Researcher: How does a nanobody grip a site that mixes exposed hydrophobic helix surface with acidic and basic side chains? The target is a bacterial NIF system FeS cluster assembly NifU C-terminal domain-containing protein.

Target sequence: MRRKINAVLDEIRPYLQSDGGDVTLVDYVDGEVKVRLIGACSGCPSSTATLKNGIERRLKEALPEVEIVTSV

Starting nanobody: QVQLQESGGGLVQAGGSLRLSCAASGHTISHLTIGWFRQAPGKEREFVGAINLHRGTISYADSVKDRFTISRDNAKNTVYLEMNNLKPEDTAVYYCAADIFATDRYGRESAYDYWGQGTQVTVSS

Backbone model:
């Protein structure tokens, strides 16, 4: 499961990193994906909630077992 | 949250021109990819073109690339689709969509996190 989650995150990770942010997989338990999300940069307009929701949508679309994404 | 609102649709004669607007609120467009899609009645939604405002790249579907132009006005937080030499087959509801990660997955609907409600373009023969 973790390998499949990271494959989805890899589609967006470089774009977060180019703005000084990042996303890392912390854990997966019982349909909950825990990520560490650093998305703020000077001039980067997306809130943590906006980024989390975009990650959640993409994970649910690719991996139907995913029920929720939370940031730690 | 990103909110997108299309405008500028309407009825136009074949060979005519029309400019659509995609106004964003709740987020600046400068770090997004904004894509344009269209859906004719009874057909699947198809890619028209996109602008990656973070990287400055523009991409078009082959069917429109010599007739349509995407531009932006950062001060108005708006992306435009200029449609020239319109044909009856361009008749559709046109949608703009936002990829909050500004990826280069321009024609993939799954890359777009937020969608507008659409604006109707009708091209009469």
């Amino acid at each position: 499961m973790r390998r499949k989650i990271n494959a989805v995150l890899d589609e967006i990770r470089p774009y977060l990193q180019s703005d000084g942010g990042d996303v890392t997989l912390v854990d997966y338990v019982d349909g909950e994906v825990k990520v560490r999300l650093i998305g703020a940069c000077s001039g980067c307009p997306s809130s943590t909630a906006t980024l989390k929701n975009g990650i959640e949508r993409r994970l649910k679309e690719a991996l139907p077992e995913v029920e929720i994404v939370t940031s730690v | 949250q990103v909110q997108l609102q299309e405008s500028g649709g309407g009825l136009v004669q074949a060979g005519g021109s029309l400019r659509l607007s995609c106004a964003a609120s709740g987020h600046t467009i400068s770090h997004l990819t904004i894509g344009w899609f269209r859906q004719a009645p009874g057909k699947e939604r198809e890619f028209v073109g996109a602008i990656n405002l973070h990287r400055g790249t523009i991409s078009y579907a082959d069917s429109v690339k010599d007739r349509f132009t995407i531009s932006r006005d950062n001060a108005k937080n708006t992306v435009y689709l200029e449609m020239n030499n319109l044909k009856p087959e361009d008749t559709a509801v046109y949608y703009c969509a936002a990829d909050i990660f500004a990826t280069d997955r321009y024609g993939r609907e799954s890359a777009y996190d937020y969608w507008g409600q659409g604006t109707q373009v009708t091209v009469s023969s």

Modeller: It has to cover the nonpolar surface while giving nearby charges suitable partners. Here CDR3 lies against the target's helices, CDR1 meets the loop around target P45, and CDR2 reaches target D19. Numbering is sequential along each chain, not by an antibody scheme. All structures and binding effects are computed, and none has been checked by experiment.

Researcher: Each candidate mutates the incumbent, the best nanobody so far. What does T103V in CDR3 do?

Modeller: It is predicted to destabilize the complex severely. T103 rests against target Y15, and with valine no reliable pose emerges. The two are similar in shape, so the lost hydroxyl may matter, though the contacts don't show how.

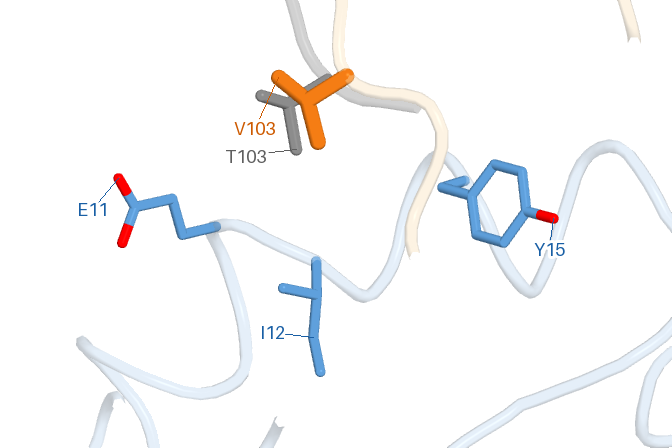
T103V near target E11, I12 and Y15, with the old side chain gray, the new one orange and target residues blue. In every panel, a dashed line is a polar contact in that particular model; the text counts only contacts that most of the models share.

Researcher: And T103I?

Modeller: Predicted affinity falls sharply, and the binder cannot be placed with confidence. Extra hydrocarbon beside target Y15 apparently cannot make up for a small polar side chain.

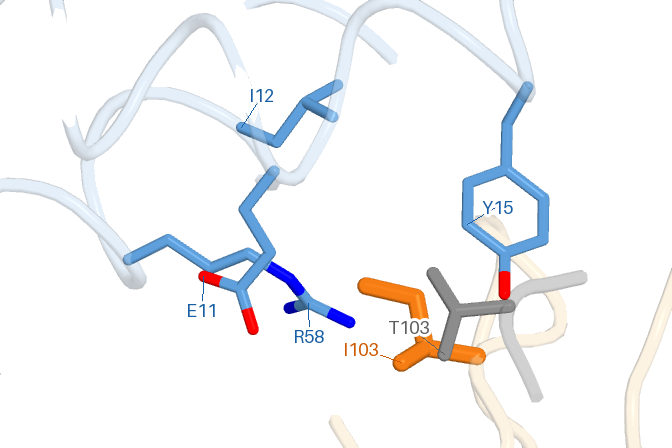
T103I with target E11, I12, Y15 and R58.

Researcher: What about H27N in CDR1 with A111L in CDR3?

Modeller: The pair is predicted to be deleterious. H27 lies against target P45 and S46 and hydrogen-bonds to S46, while the A111 backbone bonds to target R58. The new pose is uncertain, and either mutation could be responsible.

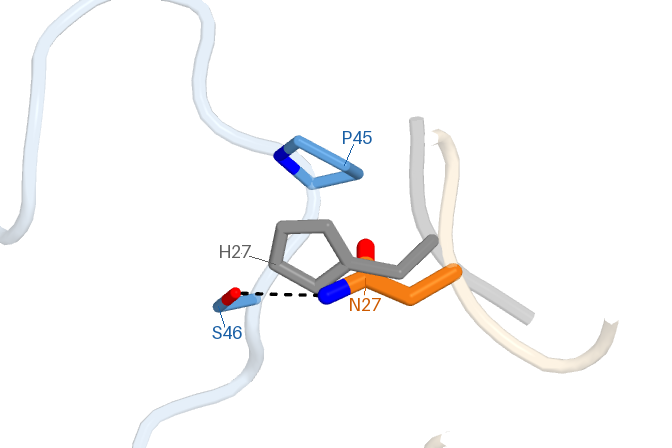
H27N with target P45 and S46.

Researcher: How does F101N in CDR3 fare?

Modeller: It is predicted to be strongly deleterious. F101 fills a hydrophobic patch formed by target I12, L16, L51, G54, I55 and R58. A short polar amide probably covers it poorly, and no dependable pose remains.

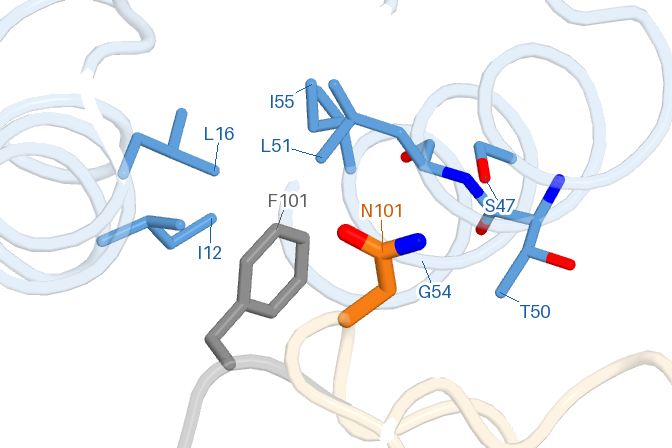
F101N with target I12, L16, L51, G54 and I55.

Researcher: And F101V?

Modeller: Predicted affinity falls, though less than with asparagine, and the pose is again unreliable. Valine is nonpolar but presumably cannot span the patch as the ring does.

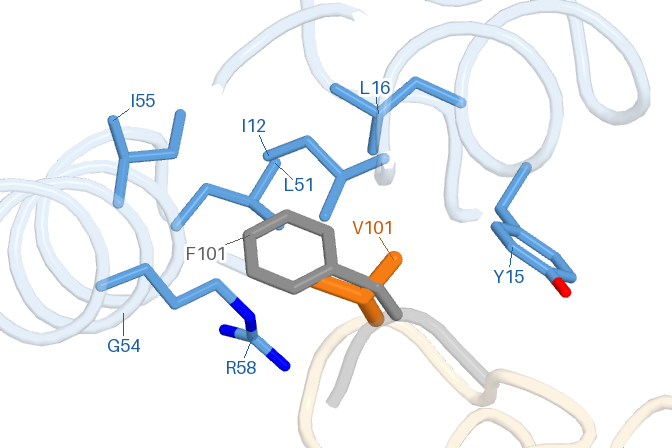
F101V with target I12, L16, L51, I55 and R58.

Researcher: What follows from D104G with A111T, both in CDR3?

Modeller: They are predicted to destabilize the complex greatly, leaving its geometry unresolved. D104 hydrogen-bonds to target Y15 through both side chain and backbone. Glycine removes that side chain and may loosen the loop, but threonine could also disturb the backbone bond from 111 to target R58.

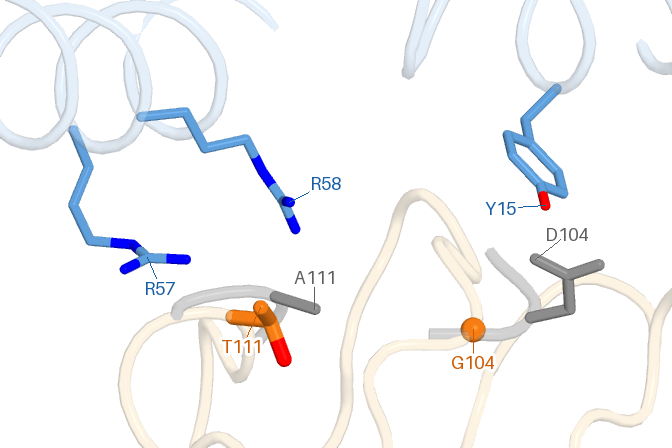
D104G and A111T with target Y15, R57 and R58.

Researcher: And D104N with A111Q?

Modeller: Predicted affinity rises, and this candidate becomes the incumbent. Q111 keeps the backbone bond to target R58 and adds side-chain hydrogen bonds to target E11 and R58, which alanine cannot make. N104 retains only the backbone bond to target Y15. Binder R55 now touches that tyrosine, while binder H31 loses its bond to the target G43 backbone. The added polar contacts may help, but neither mutation is isolated.

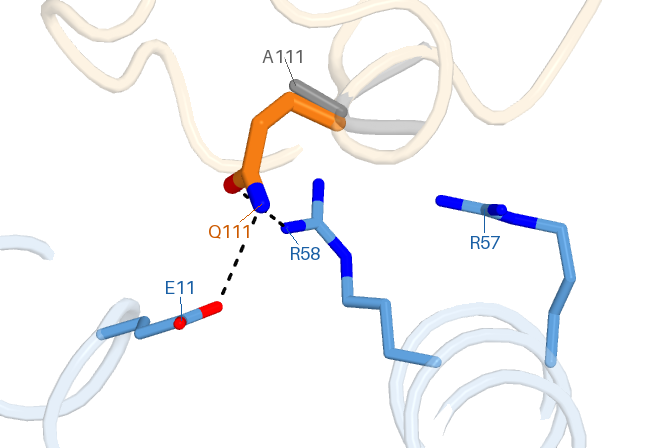
A111Q with target E11, R57 and R58.

Researcher: What does S110T in CDR3 change?

Modeller: It is predicted to be neutral, so the incumbent stays. Threonine keeps serine's backbone bond to target R57 and adds contact with target E61, to no evident benefit.

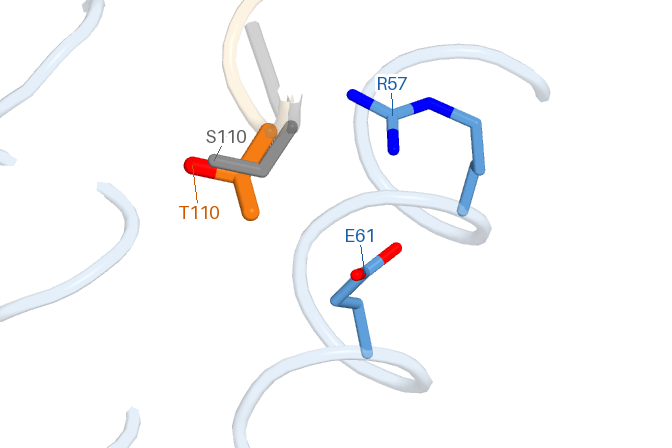
S110T with target R57 and E61.

Researcher: And A102S in the same loop?

Modeller: Predicted affinity drops steeply, with no trustworthy pose. A102 only grazes target Y15, so its contacts don't explain the loss.

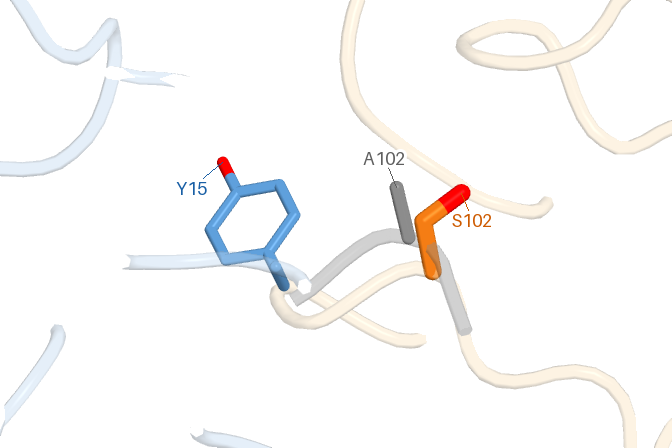
A102S beside target Y15.

Researcher: How about I100Y with T103F, also in CDR3?

Modeller: Together they are predicted to be highly deleterious. I100 sits against target T50 and L51, and T103 against target Y15. The rings may crowd these surfaces, but without a credible pose that is a guess, and their effects cannot be separated.

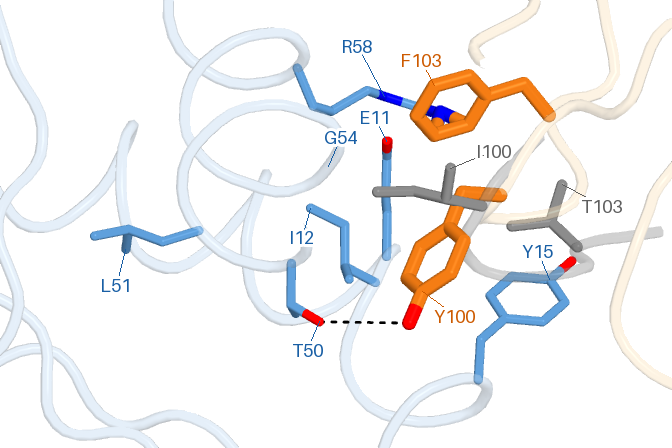
I100Y and T103F with target Y15, T50 and L51.

Researcher: What happens with S110T and Q111D together?

Modeller: This candidate is predicted to stabilize the complex and takes over as incumbent. T110 keeps the backbone bond to target R57 and touches target E61. D111 trades glutamine's side-chain hydrogen bonds for a salt bridge with target R58, keeping the backbone bond. Binder R108 gains a salt bridge with target E11. These pairings seem to outweigh the like charges now close together: D111 near target E11, and binder R105 near target R58. Since S110T alone is neutral, aspartate is the likelier contributor, although it may need the threonine.

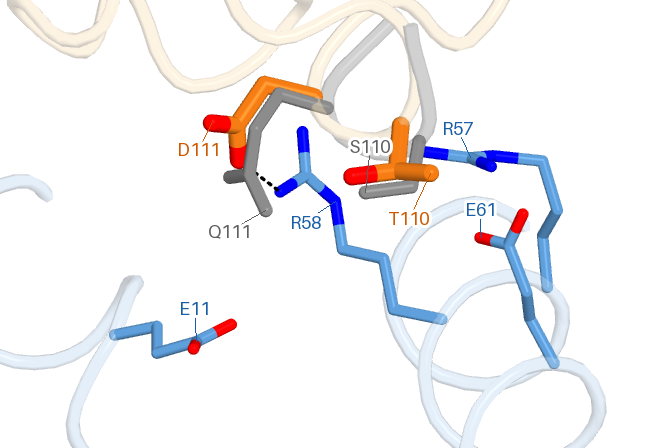
Q111D and S110T with target E11, R57, R58 and E61.

Researcher: And F101K with R108M in CDR3?

Modeller: Predicted affinity falls heavily, and no convincing pose forms. Lysine would bring a charge to the hydrophobic patch that F101 covers, while methionine cannot keep R108's salt bridge with target E11. Either could be costly.

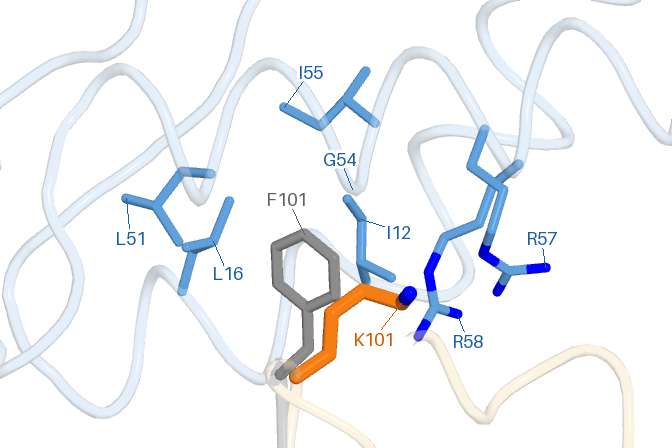
F101K, laid onto the earlier design's pose, with target I12, L16, L51, I55 and R58.

Researcher: What of T110Q with Y114H, toward the end of CDR3?

Modeller: They are predicted to destabilize the complex markedly, and the placement becomes uncertain. T110 bonds to target R57 through its backbone and touches target E61, while Y114 just brushes target T50. Those contacts don't single out a cause.

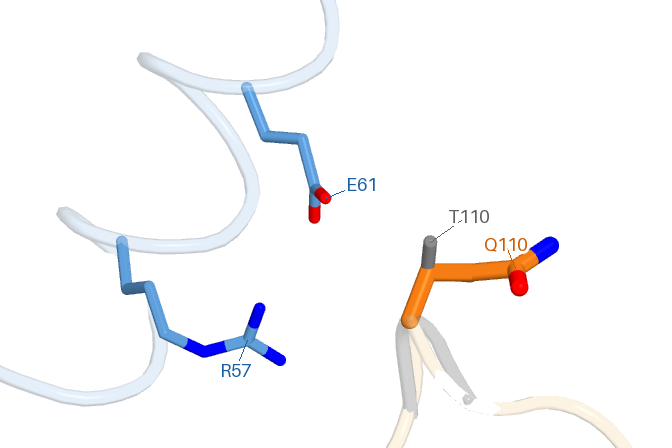
T110Q, laid onto the earlier design's pose, with target R57 and E61.

Researcher: And Y114W?

Modeller: It is predicted to be beneficial and becomes the incumbent. The broader indole rests against target T50, which tyrosine hardly reaches. Binder H31 also regains its bond to the target G43 backbone and contacts target G43 and C44. Better packing at both places plausibly accounts for the gain.

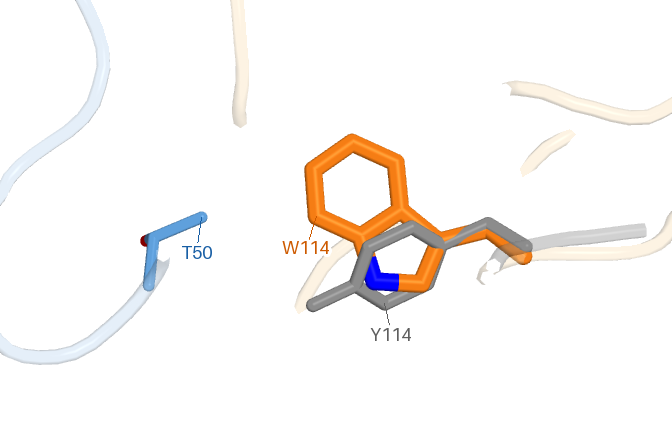
Y114W beside target T50.

Researcher: What does nearby Y112W do?

Modeller: Predicted affinity falls a long way, with no secure pose. Y112 makes only glancing contact with target R57, so the interface offers little explanation. It may help shape the binder's own loop.

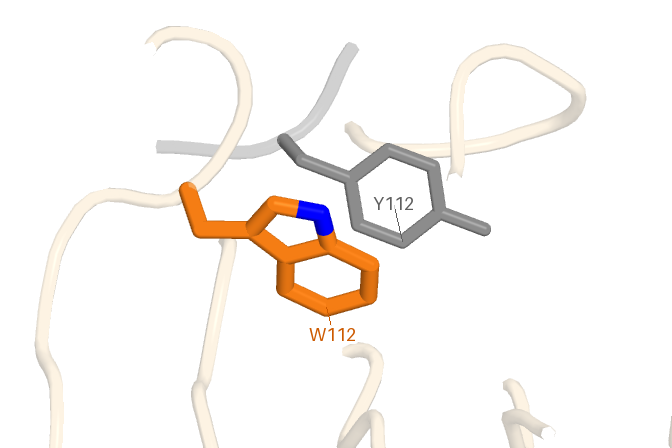
Y112W, with no target residue close enough to be drawn.

Researcher: And F101L with Y112D?

Modeller: The combination is predicted to be severely deleterious, and its pose is doubtful. Leucine lacks the flat ring that covers the hydrophobic patch, and aspartate replaces a tyrosine skimming target R57. Other replacements at each position also lower predicted affinity, so both are suspect.

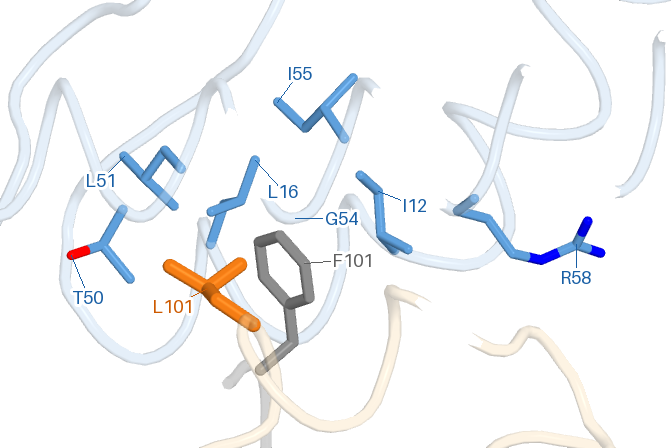
F101L with target I12, L16, L51, I55 and R58.

Researcher: How do F101I and R105K in CDR3 fare?

Modeller: They are predicted to destabilize the complex substantially, with no clear pose. Isoleucine again removes the ring from the patch. R105 lies against target E11 and bonds to its backbone, a geometry lysine may not reproduce despite its charge. The blame cannot be divided.

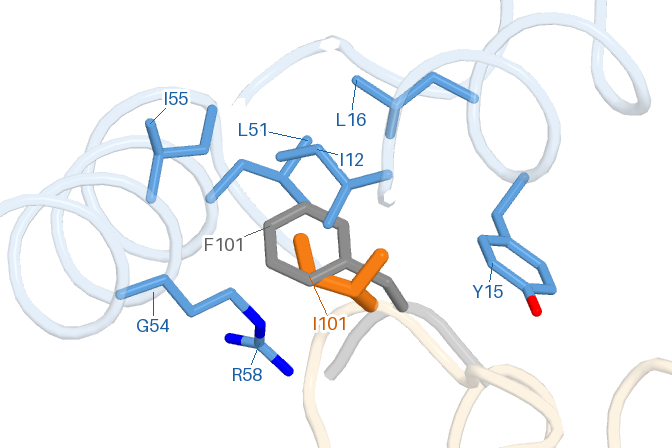
F101I with target I12, L16, L51, I55 and R58.

Researcher: And I100P with R105H?

Modeller: Predicted affinity declines sharply, and the binder has no dependable placement. Proline constrains the backbone where I100 meets target T50, and histidine may be too short to keep R105's bond to target E11. Both explanations remain inferences.

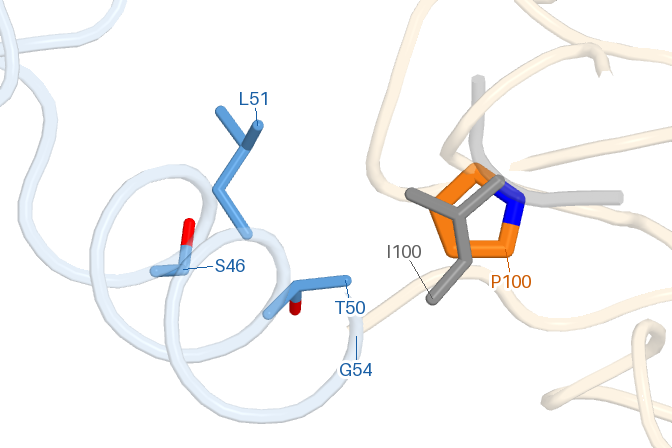
I100P with target S46, T50, L51 and G54.

Researcher: Which design is best overall?

Modeller: The incumbent carrying D104N, S110T, A111D and Y114W. Its predicted affinity is far above the start's, and its modelled interface is confident, with N104 now bonding to target Y15 through its side chain too.

Final nanobody: QVQLQESGGGLVQAGGSLRLSCAASGHTISHLTIGWFRQAPGKEREFVGAINLHRGTISYADSVKDRFTISRDNAKNTVYLEMNNLKPEDTAVYYCAADIFATNRYGRETDYDWWGQGTQVTVSS

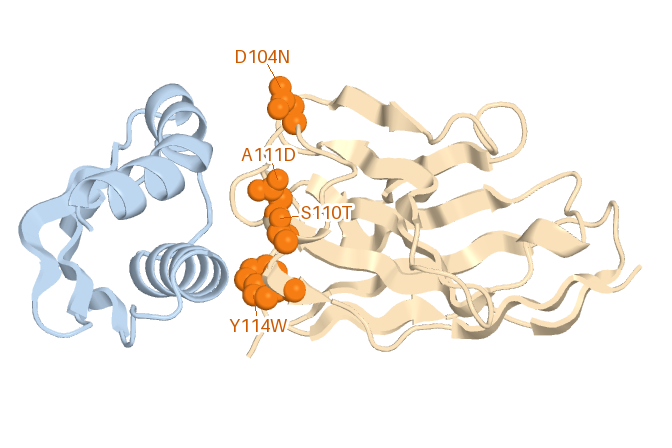
The whole final complex, with the target pale blue, the binder pale orange and side chains that differ from the start as orange spheres.

Researcher: So what does this target want from a binder?

Modeller: The predictions favor phenylalanine at binder 101, over the patch around target I12, L16, L51 and I55. Beside it they favor acidic side chains: D99 and D111 pair with target R58, and D113 with target R57 and R58. Binder R105 and R108 engage target E11. Target Y15 is met by small T103 and polar N104, and target T50 by I100 and broad W114. Outside CDR3, binder H27, T28 and H31 hold the target's G43 to S46 loop, and binder H54 bonds to target D19, though these are largely unexplored.

The predictions argue against giving up the ring at binder 101, making 103 purely hydrophobic, or assuming that lightly contacting residues such as binder A102 and Y112 are free to change.